Mutating a minibinder against a Sphaerobacter response regulator receiver protein

The starting design is a 64-residue minibinder that rests one helix and one strand against its target, a response regulator receiver protein from Sphaerobacter. All structures and binding effects described here come from computation, not measurement.

Target sequence: MQYSHAMKDVAMQFVLLDPNPDSAAEVRYVLSEAGHDVALATTIDEACRAAVLTSPDAVLVSTTATQIDVRLLRDKLQQLNYTGPILRIEPGME

Starting binder sequence: PPEFARALIEGIKIAIRLFREDPDTSVYVSFNFDDPDDGKFTIRQLDKNGKEIVREINPPPEDD

Along the binder's first helix, L8, I12 and I16 cover a nonpolar surface that includes target F14, V27, V30, L31 and A58. Binder V29 and F31 form backbone hydrogen bonds with target R88, E90 and G92, while binder S30 and R44 engage target E90. Each round mutates the current lead, the best design so far, and is compared with it.

Round 1 tries L8F/F31Y/F33R. Binder L8 lies against target V27, V30 and L31, while the loop residues F31 and F33 share target I89. The variant underperforms in silico and is set aside. It cannot be placed reliably on the target; a larger ring at position 8 may crowd the helix, but any of the three mutations could contribute.

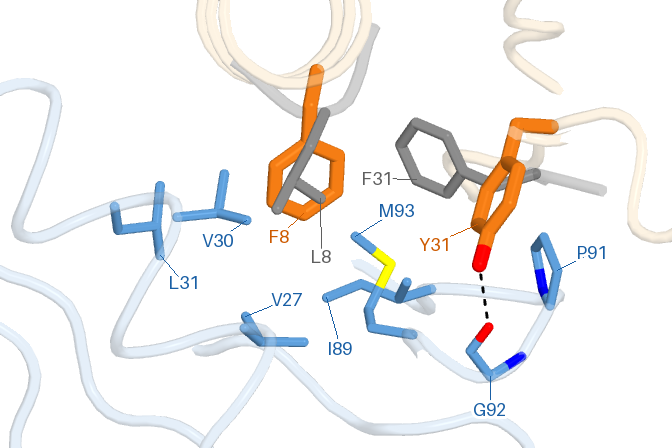
L8F and F31Y near target V27, V30, L31 and I89, with old side chains gray, new ones orange and target residues blue. Each close-up shows one of several predicted models, with close polar atoms joined by dashes; only those that persist from model to model count as bonds in the text.

In round 2, A5V/F19V changes two helix residues: A5 grazes target V30, and F19 covers target G84 and P85. Binding is predicted to weaken. Both valines contact those same partners, but the binder shifts, losing the hydrogen bonds from its V29 and S30 to target E90. Reshaping the helix face seems to cost the strand some of its hold.

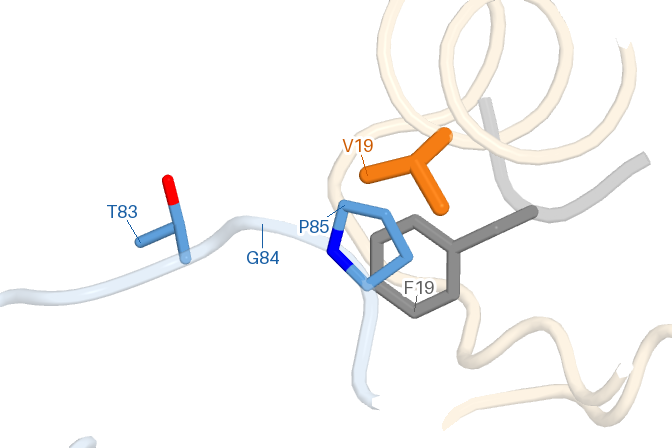
F19V beside target T83, G84 and P85.

Round 3 introduces L8K/I12H/R44E. Binder L8 and I12 meet at target L31, I12 also touches target F14, and R44 forms a salt bridge with target E90. This combination is predicted to weaken binding greatly, and no dependable binding mode emerges. It plausibly pays twice, burying polar groups in a nonpolar patch and setting one glutamate against another.

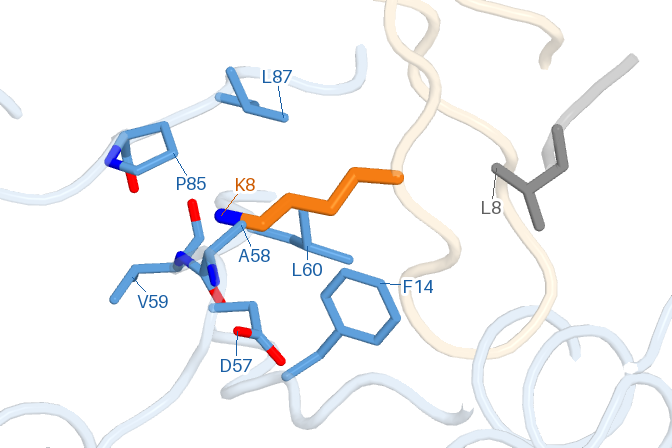
L8K, overlaid on the earlier design's pose, with target F14, A58, L60 and L87.

F19S/Y28H/F33D, in round 4, replaces three aromatic residues. F19 sits over target G84 and P85, Y28 over target R88 and E90, and F33 over target I89 and P91. The variant underperforms the starting design in silico, and its placement is uncertain. Smaller, more polar side chains probably give up too much contact surface.

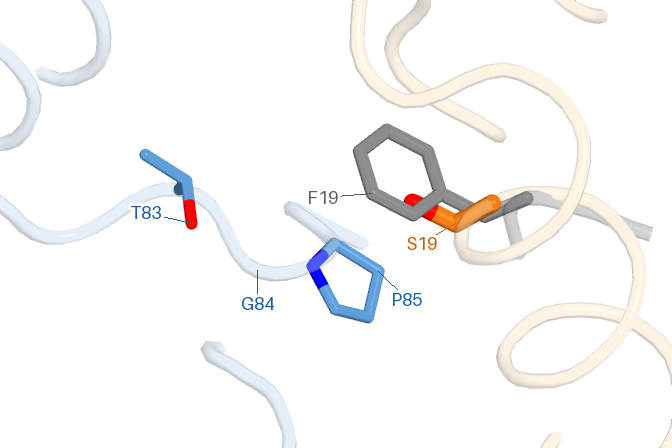
F19S with target T83, G84 and P85.

Round 5 tests L8W/F31D/F33R, altering the leucine against target V27, V30 and L31 and both phenylalanines at target I89. Predicted binding weakens sharply, again without a trustworthy complex. Tryptophan may be too large for position 8, and aspartate is an unlikely partner for the target's isoleucine.

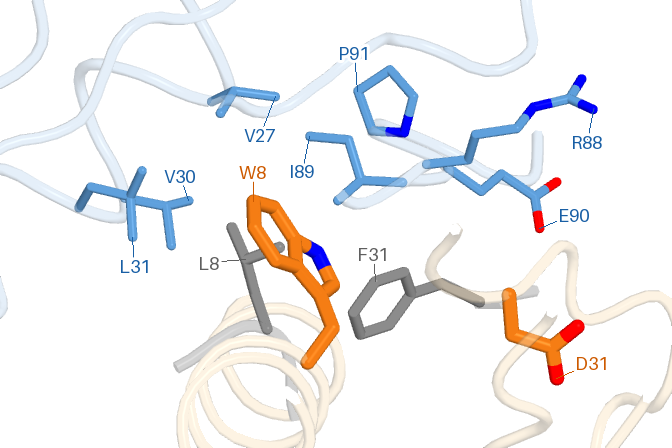
L8W and F31D among target V27, V30, L31 and I89.

Round 6 makes V29I/F31Y. The backbones of these residues bond with target R88, E90 and G92, and the F31 ring touches target I89. The pair outperforms the starting design in silico and becomes the current lead. The same contacts persist, so they do not explain the gain, though slightly larger side chains may fit more snugly. F31Y is evidently acceptable in this setting, which makes it a less likely culprit in round 1.

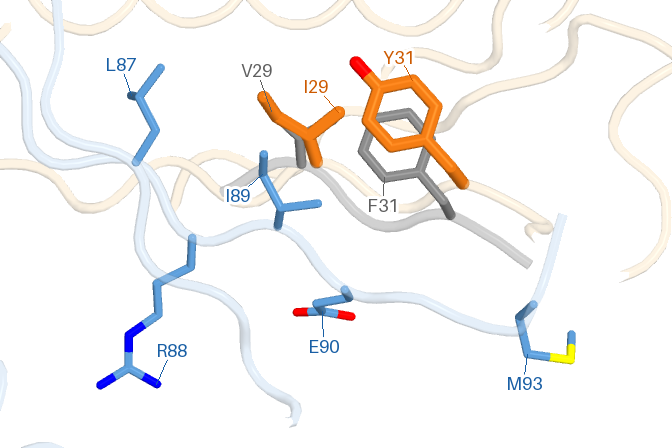
V29I and F31Y along target L87, R88, I89 and E90.

Next, round 7 applies A15G/I16R to the helix, where A15 contacts target L87 and I16 contacts target A58. The mutations are predicted to strengthen binding, and both are kept. R16 stretches across target M12, A58 and P85 and hydrogen-bonds to the backbone of target D57. G15 only brushes target L87, while binder I12 gains target L60 and binder V27 gains target L87. Arginine seems suited to a nonpolar patch with a polar rim, and glycine may let the helix settle closer, although their effects cannot be separated.

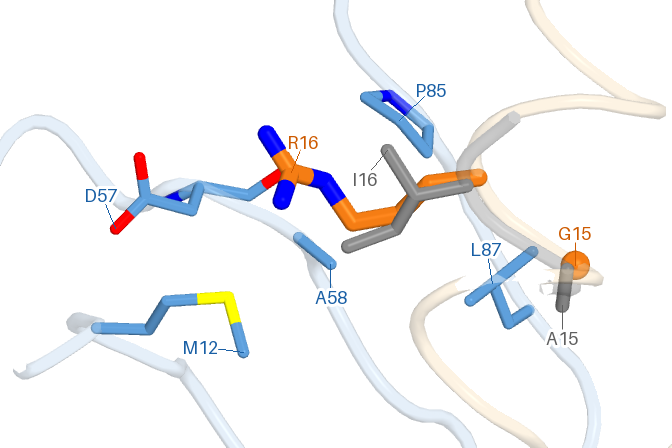
A15G and I16R facing target M12, D57, A58, P85 and L87.

Round 8 brings I9V/Y31D/F33W. I9 touches target L31 and H36, Y31 touches target I89, and F33 reaches target V27, I89 and P91. In silico, the variant underperforms by a wide margin. V9 retains only target H36, D31 loses both target I89 and its backbone hydrogen bonds, and W33 moves toward target G92 and E94. The loop's lost hold is a likely cause.

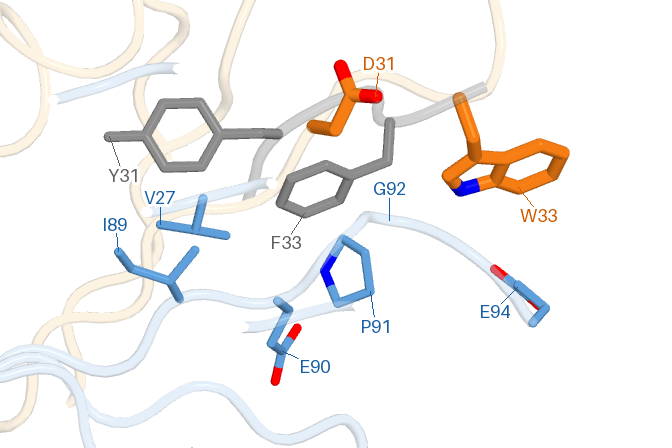
Y31D and F33W near target V27, I89, G92 and E94.

Round 9 mutates the binder's N-terminal region with P2S/F4K/I9T. P2 has no lasting partner, F4 leans on target V30, and I9 lies against target L31 and H36. Stronger binding is predicted, making this the current lead. S2 hydrogen-bonds to target E33, K4 forms a salt bridge with target E26 while still touching V30, and T9 hydrogen-bonds to target H36. Binder P1 and A5 also gain contacts on the same target helix. Polar side chains appear to suit this border of the nonpolar patch.

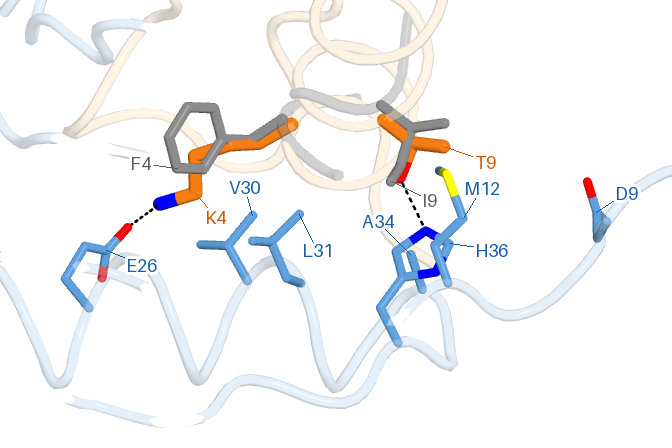
F4K and I9T with target E26, V30, L31 and H36.

G15A/D34S follows in round 10. Both residues make only glancing contact, G15 with target L87 and D34 with target E94. The pair is predicted to weaken binding substantially. A15 regains fuller contact with target L87 and S34 skims several residues, but binder L8 loses target I89, I12 loses target L60, and K4 loses its salt bridge. The restored methyl group may prop the helix away, though the loss of aspartate could matter too.

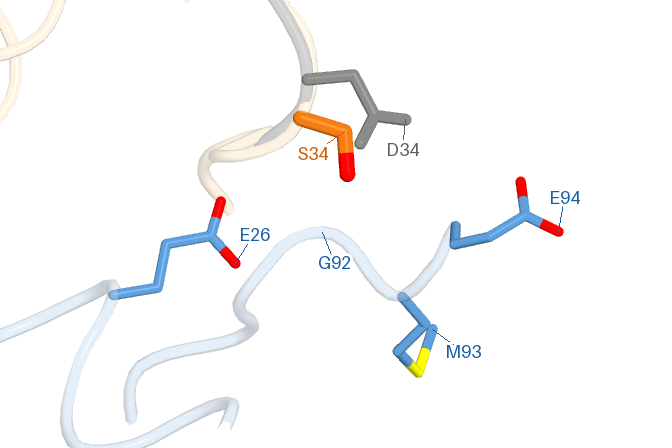
D34S near target E26, G92, M93 and E94.

Round 11 tries P1R/Y28P. P1 touches target E33, while Y28 spans target T63, R88 and E90 and hydrogen-bonds to R88. The result heavily underperforms the current lead in silico, with no reliable docking. Proline is the natural suspect, since it removes the ring and fits poorly within a paired strand.

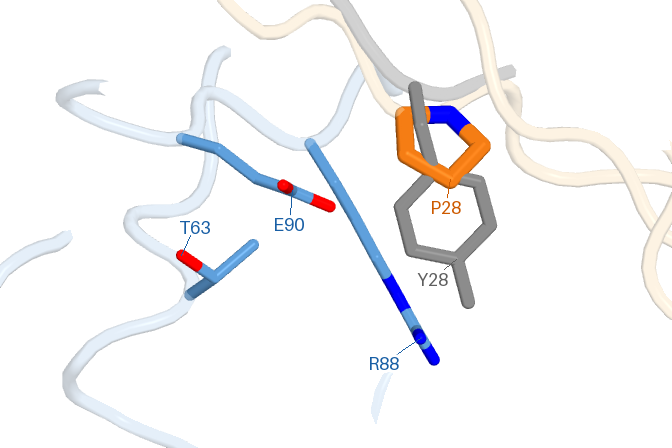
Y28P opposite target T63, R88 and E90.

In round 12 the mutations are R16I/R20K/D34S. R16 contacts target M12, A58 and P85 and holds target D57 by a hydrogen bond and a salt bridge; R20 and D34 merely skim target P85 and E94, respectively. Predicted binding weakens. I16 keeps only target A58 and P85, K20 remains marginal, and S34 has no regular partner. This supports a role for arginine at position 16, although D34S recurs here too.

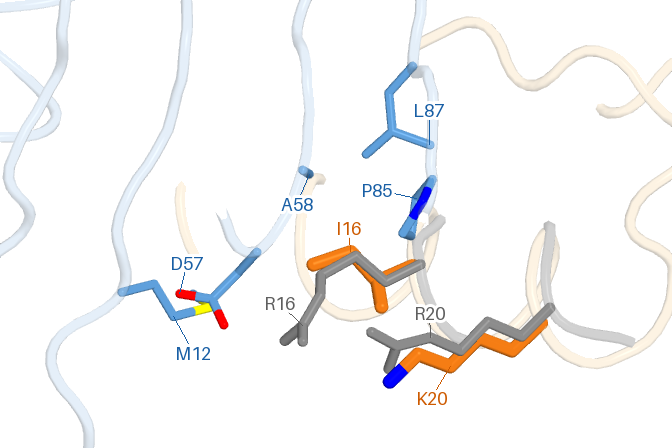
R16I and R20K beside target M12, D57, A58 and P85.

Round 13 combines S30T/F33R/D64N. S30 hydrogen-bonds to target E90, F33 lies against target E26 and P91, and D64 stays clear of the target. The variant outperforms the current lead in silico and replaces it. T30 keeps the hydrogen bond and adds close contact with target E90, while N64 remains unengaged. R33 preserves both contacts and forms a salt bridge with target E26, as binder K4 loses its own. Arginine may help by offering both surface and charge. Its presence in rounds 1 and 5 suggests that those losses came from the accompanying mutations or the different background.

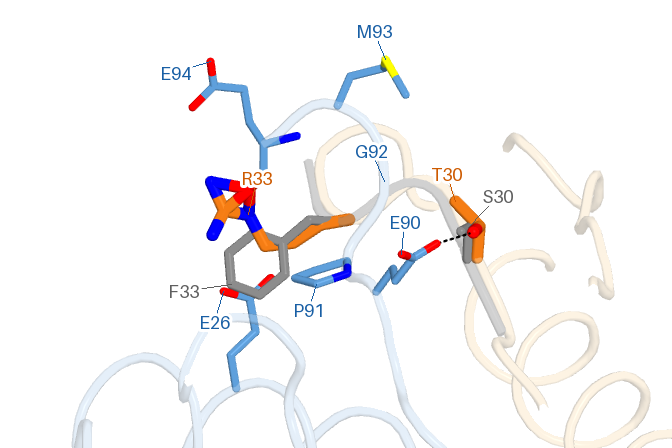
S30T and F33R with target E26, E90 and P91.

Round 14 changes three charged residues through E10Y/K13H/R44A. E10 sits near the like-charged target D9, K13 touches target M12 and forms a salt bridge with D9, and R44 pairs with target E90. Binding is predicted to weaken. Y10 and A44 find no stable partners, H13 contacts target M12 and hydrogen-bonds to the backbone of target M7, and binder T30 loses its hydrogen bond. Losing two salt bridges probably outweighs relief of one repulsion.

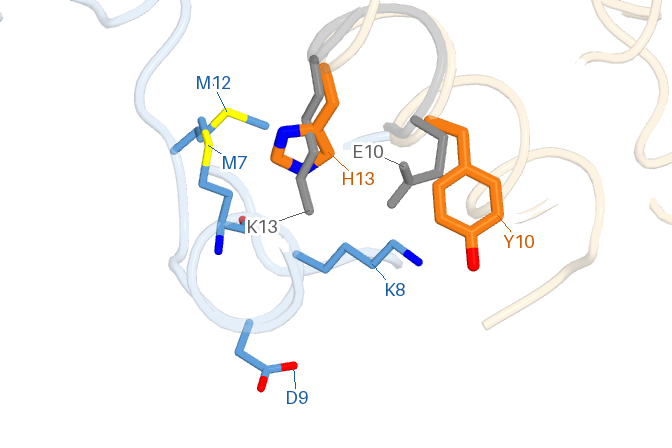
E10Y and K13H near target M7, K8, D9 and M12.

K48E/D63P, in round 15, alters two loop residues that have no consistent contact with the target. The variant performs on a par with the current lead in silico and is not adopted. Neither new residue engages the target, which likely explains why even a charge reversal matters little.

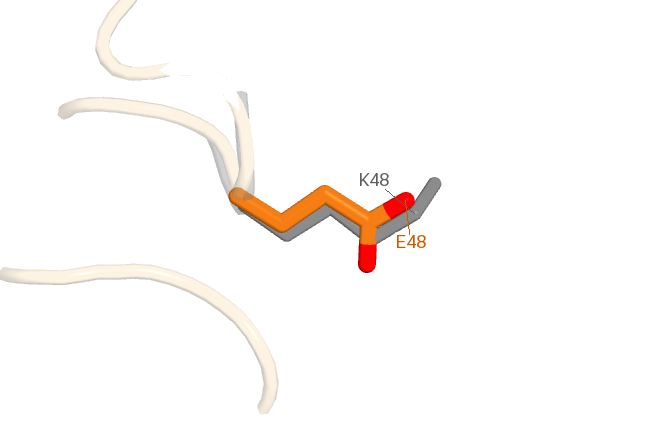
K48E, with no target residue close enough to be drawn.

Round 16 tests Y28F/R33F/D34T. Y28 covers target T63, R88 and E90, R33 touches target P91 and pairs with target E26, and D34 brushes target M93 and E94. This set underperforms in silico. Both phenylalanines keep the surface contacts, T34 loses touch, and the salt bridge to target E26 returns to binder K4. Binder K13 also loses its bridge to target D9. Arginine may be the better partner for target E26, but position 34 again clouds the comparison.

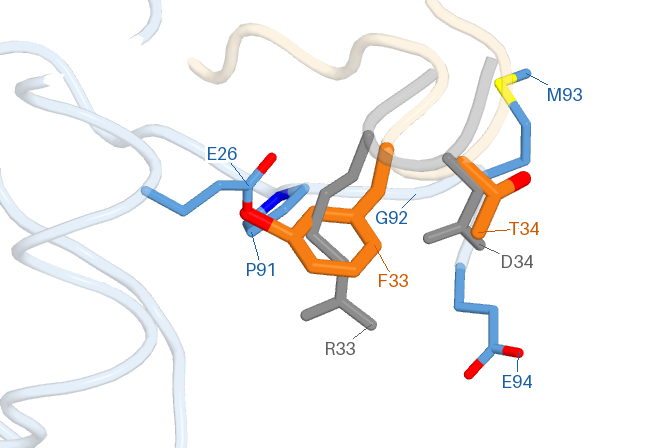
R33F and D34T around target E26, P91, M93 and E94.

Round 17 introduces I12W/V27W/R33I. I12 nestles among target F14, L31, L60 and I89, binder V27 touches target L87 and bonds to the R88 backbone, and R33 pairs with target E26. A large weakening of binding is predicted, and no credible arrangement of the complex is found. Two tryptophans probably overfill the interface, while isoleucine cannot make the salt bridge.

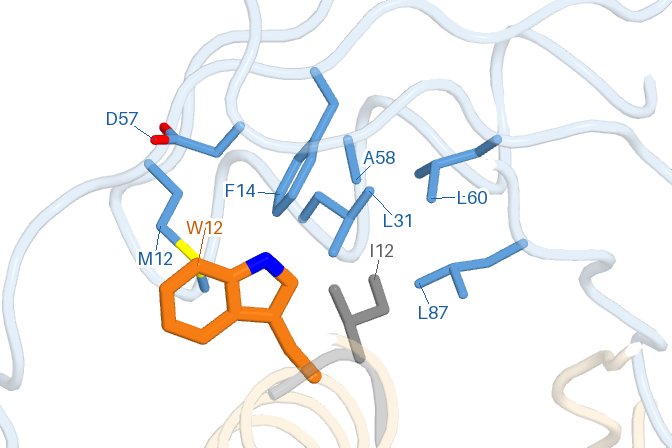
I12W, overlaid on the earlier design's pose, among target F14, L31, L60 and L87.

Round 18 pairs Y28F/T30K on the strand, where Y28 covers target T63, R88 and E90 and T30 hydrogen-bonds to E90. Predicted binding is essentially unchanged, so the current lead stays. F28 loses target T63, K30 touches target E90 and G92 without the hydrogen bond, and binder D24 gains a salt bridge to target R74. These changes may offset one another, and the tyrosine hydroxyl appears dispensable here.

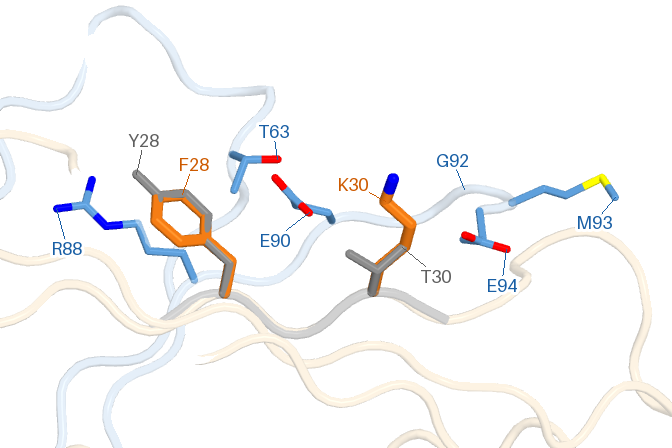
Y28F and T30K beside target T63, R88, E90 and G92.

The best design overall comes from round 13 and carries P2S/F4K/I9T/A15G/I16R/V29I/S30T/F31Y/F33R/D64N. It far outperforms the starting design in silico, and its interface is predicted with confidence.

Final binder sequence: PSEKARALTEGIKIGRRLFREDPDTSVYITYNRDDPDDGKFTIRQLDKNGKEIVREINPPPEDN

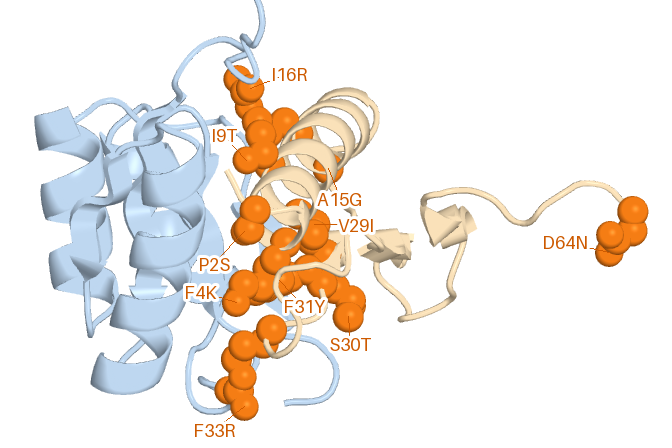
The whole final complex, with the target pale blue, the binder pale orange and side chains that differ from the start as orange spheres.

Because mutations came in groups, the lessons for single positions are inferences. The predictions favor medium-sized aliphatic residues at binder positions 8 and 12, against target F14, V30, L31, L60 and I89, with glycine at 15 and phenylalanine at 19 over target G84 and P85. They also favor unbroken backbone pairing from binder positions 27, 29 and 31 to target R88, E90 and G92, with valine at 27, isoleucine at 29 and aromatic rings at 28 and 31.

Around this core, the predictions favor positive charges facing the target's acids: binder K13 at target D9, R16 at D57, R33 at E26 and R44 at E90. Small hydroxyl residues at binder positions 2, 9 and 30 suit target E33, H36 and E90, respectively. The changes to avoid are bulky or polar side chains at 8 and 12, tryptophan at 27, proline in the paired strand, aspartate at 31 and removal of the salt bridges. Binder D34 is also worth keeping, since every variant replacing it underperforms in silico, although its sparse contacts do not show why.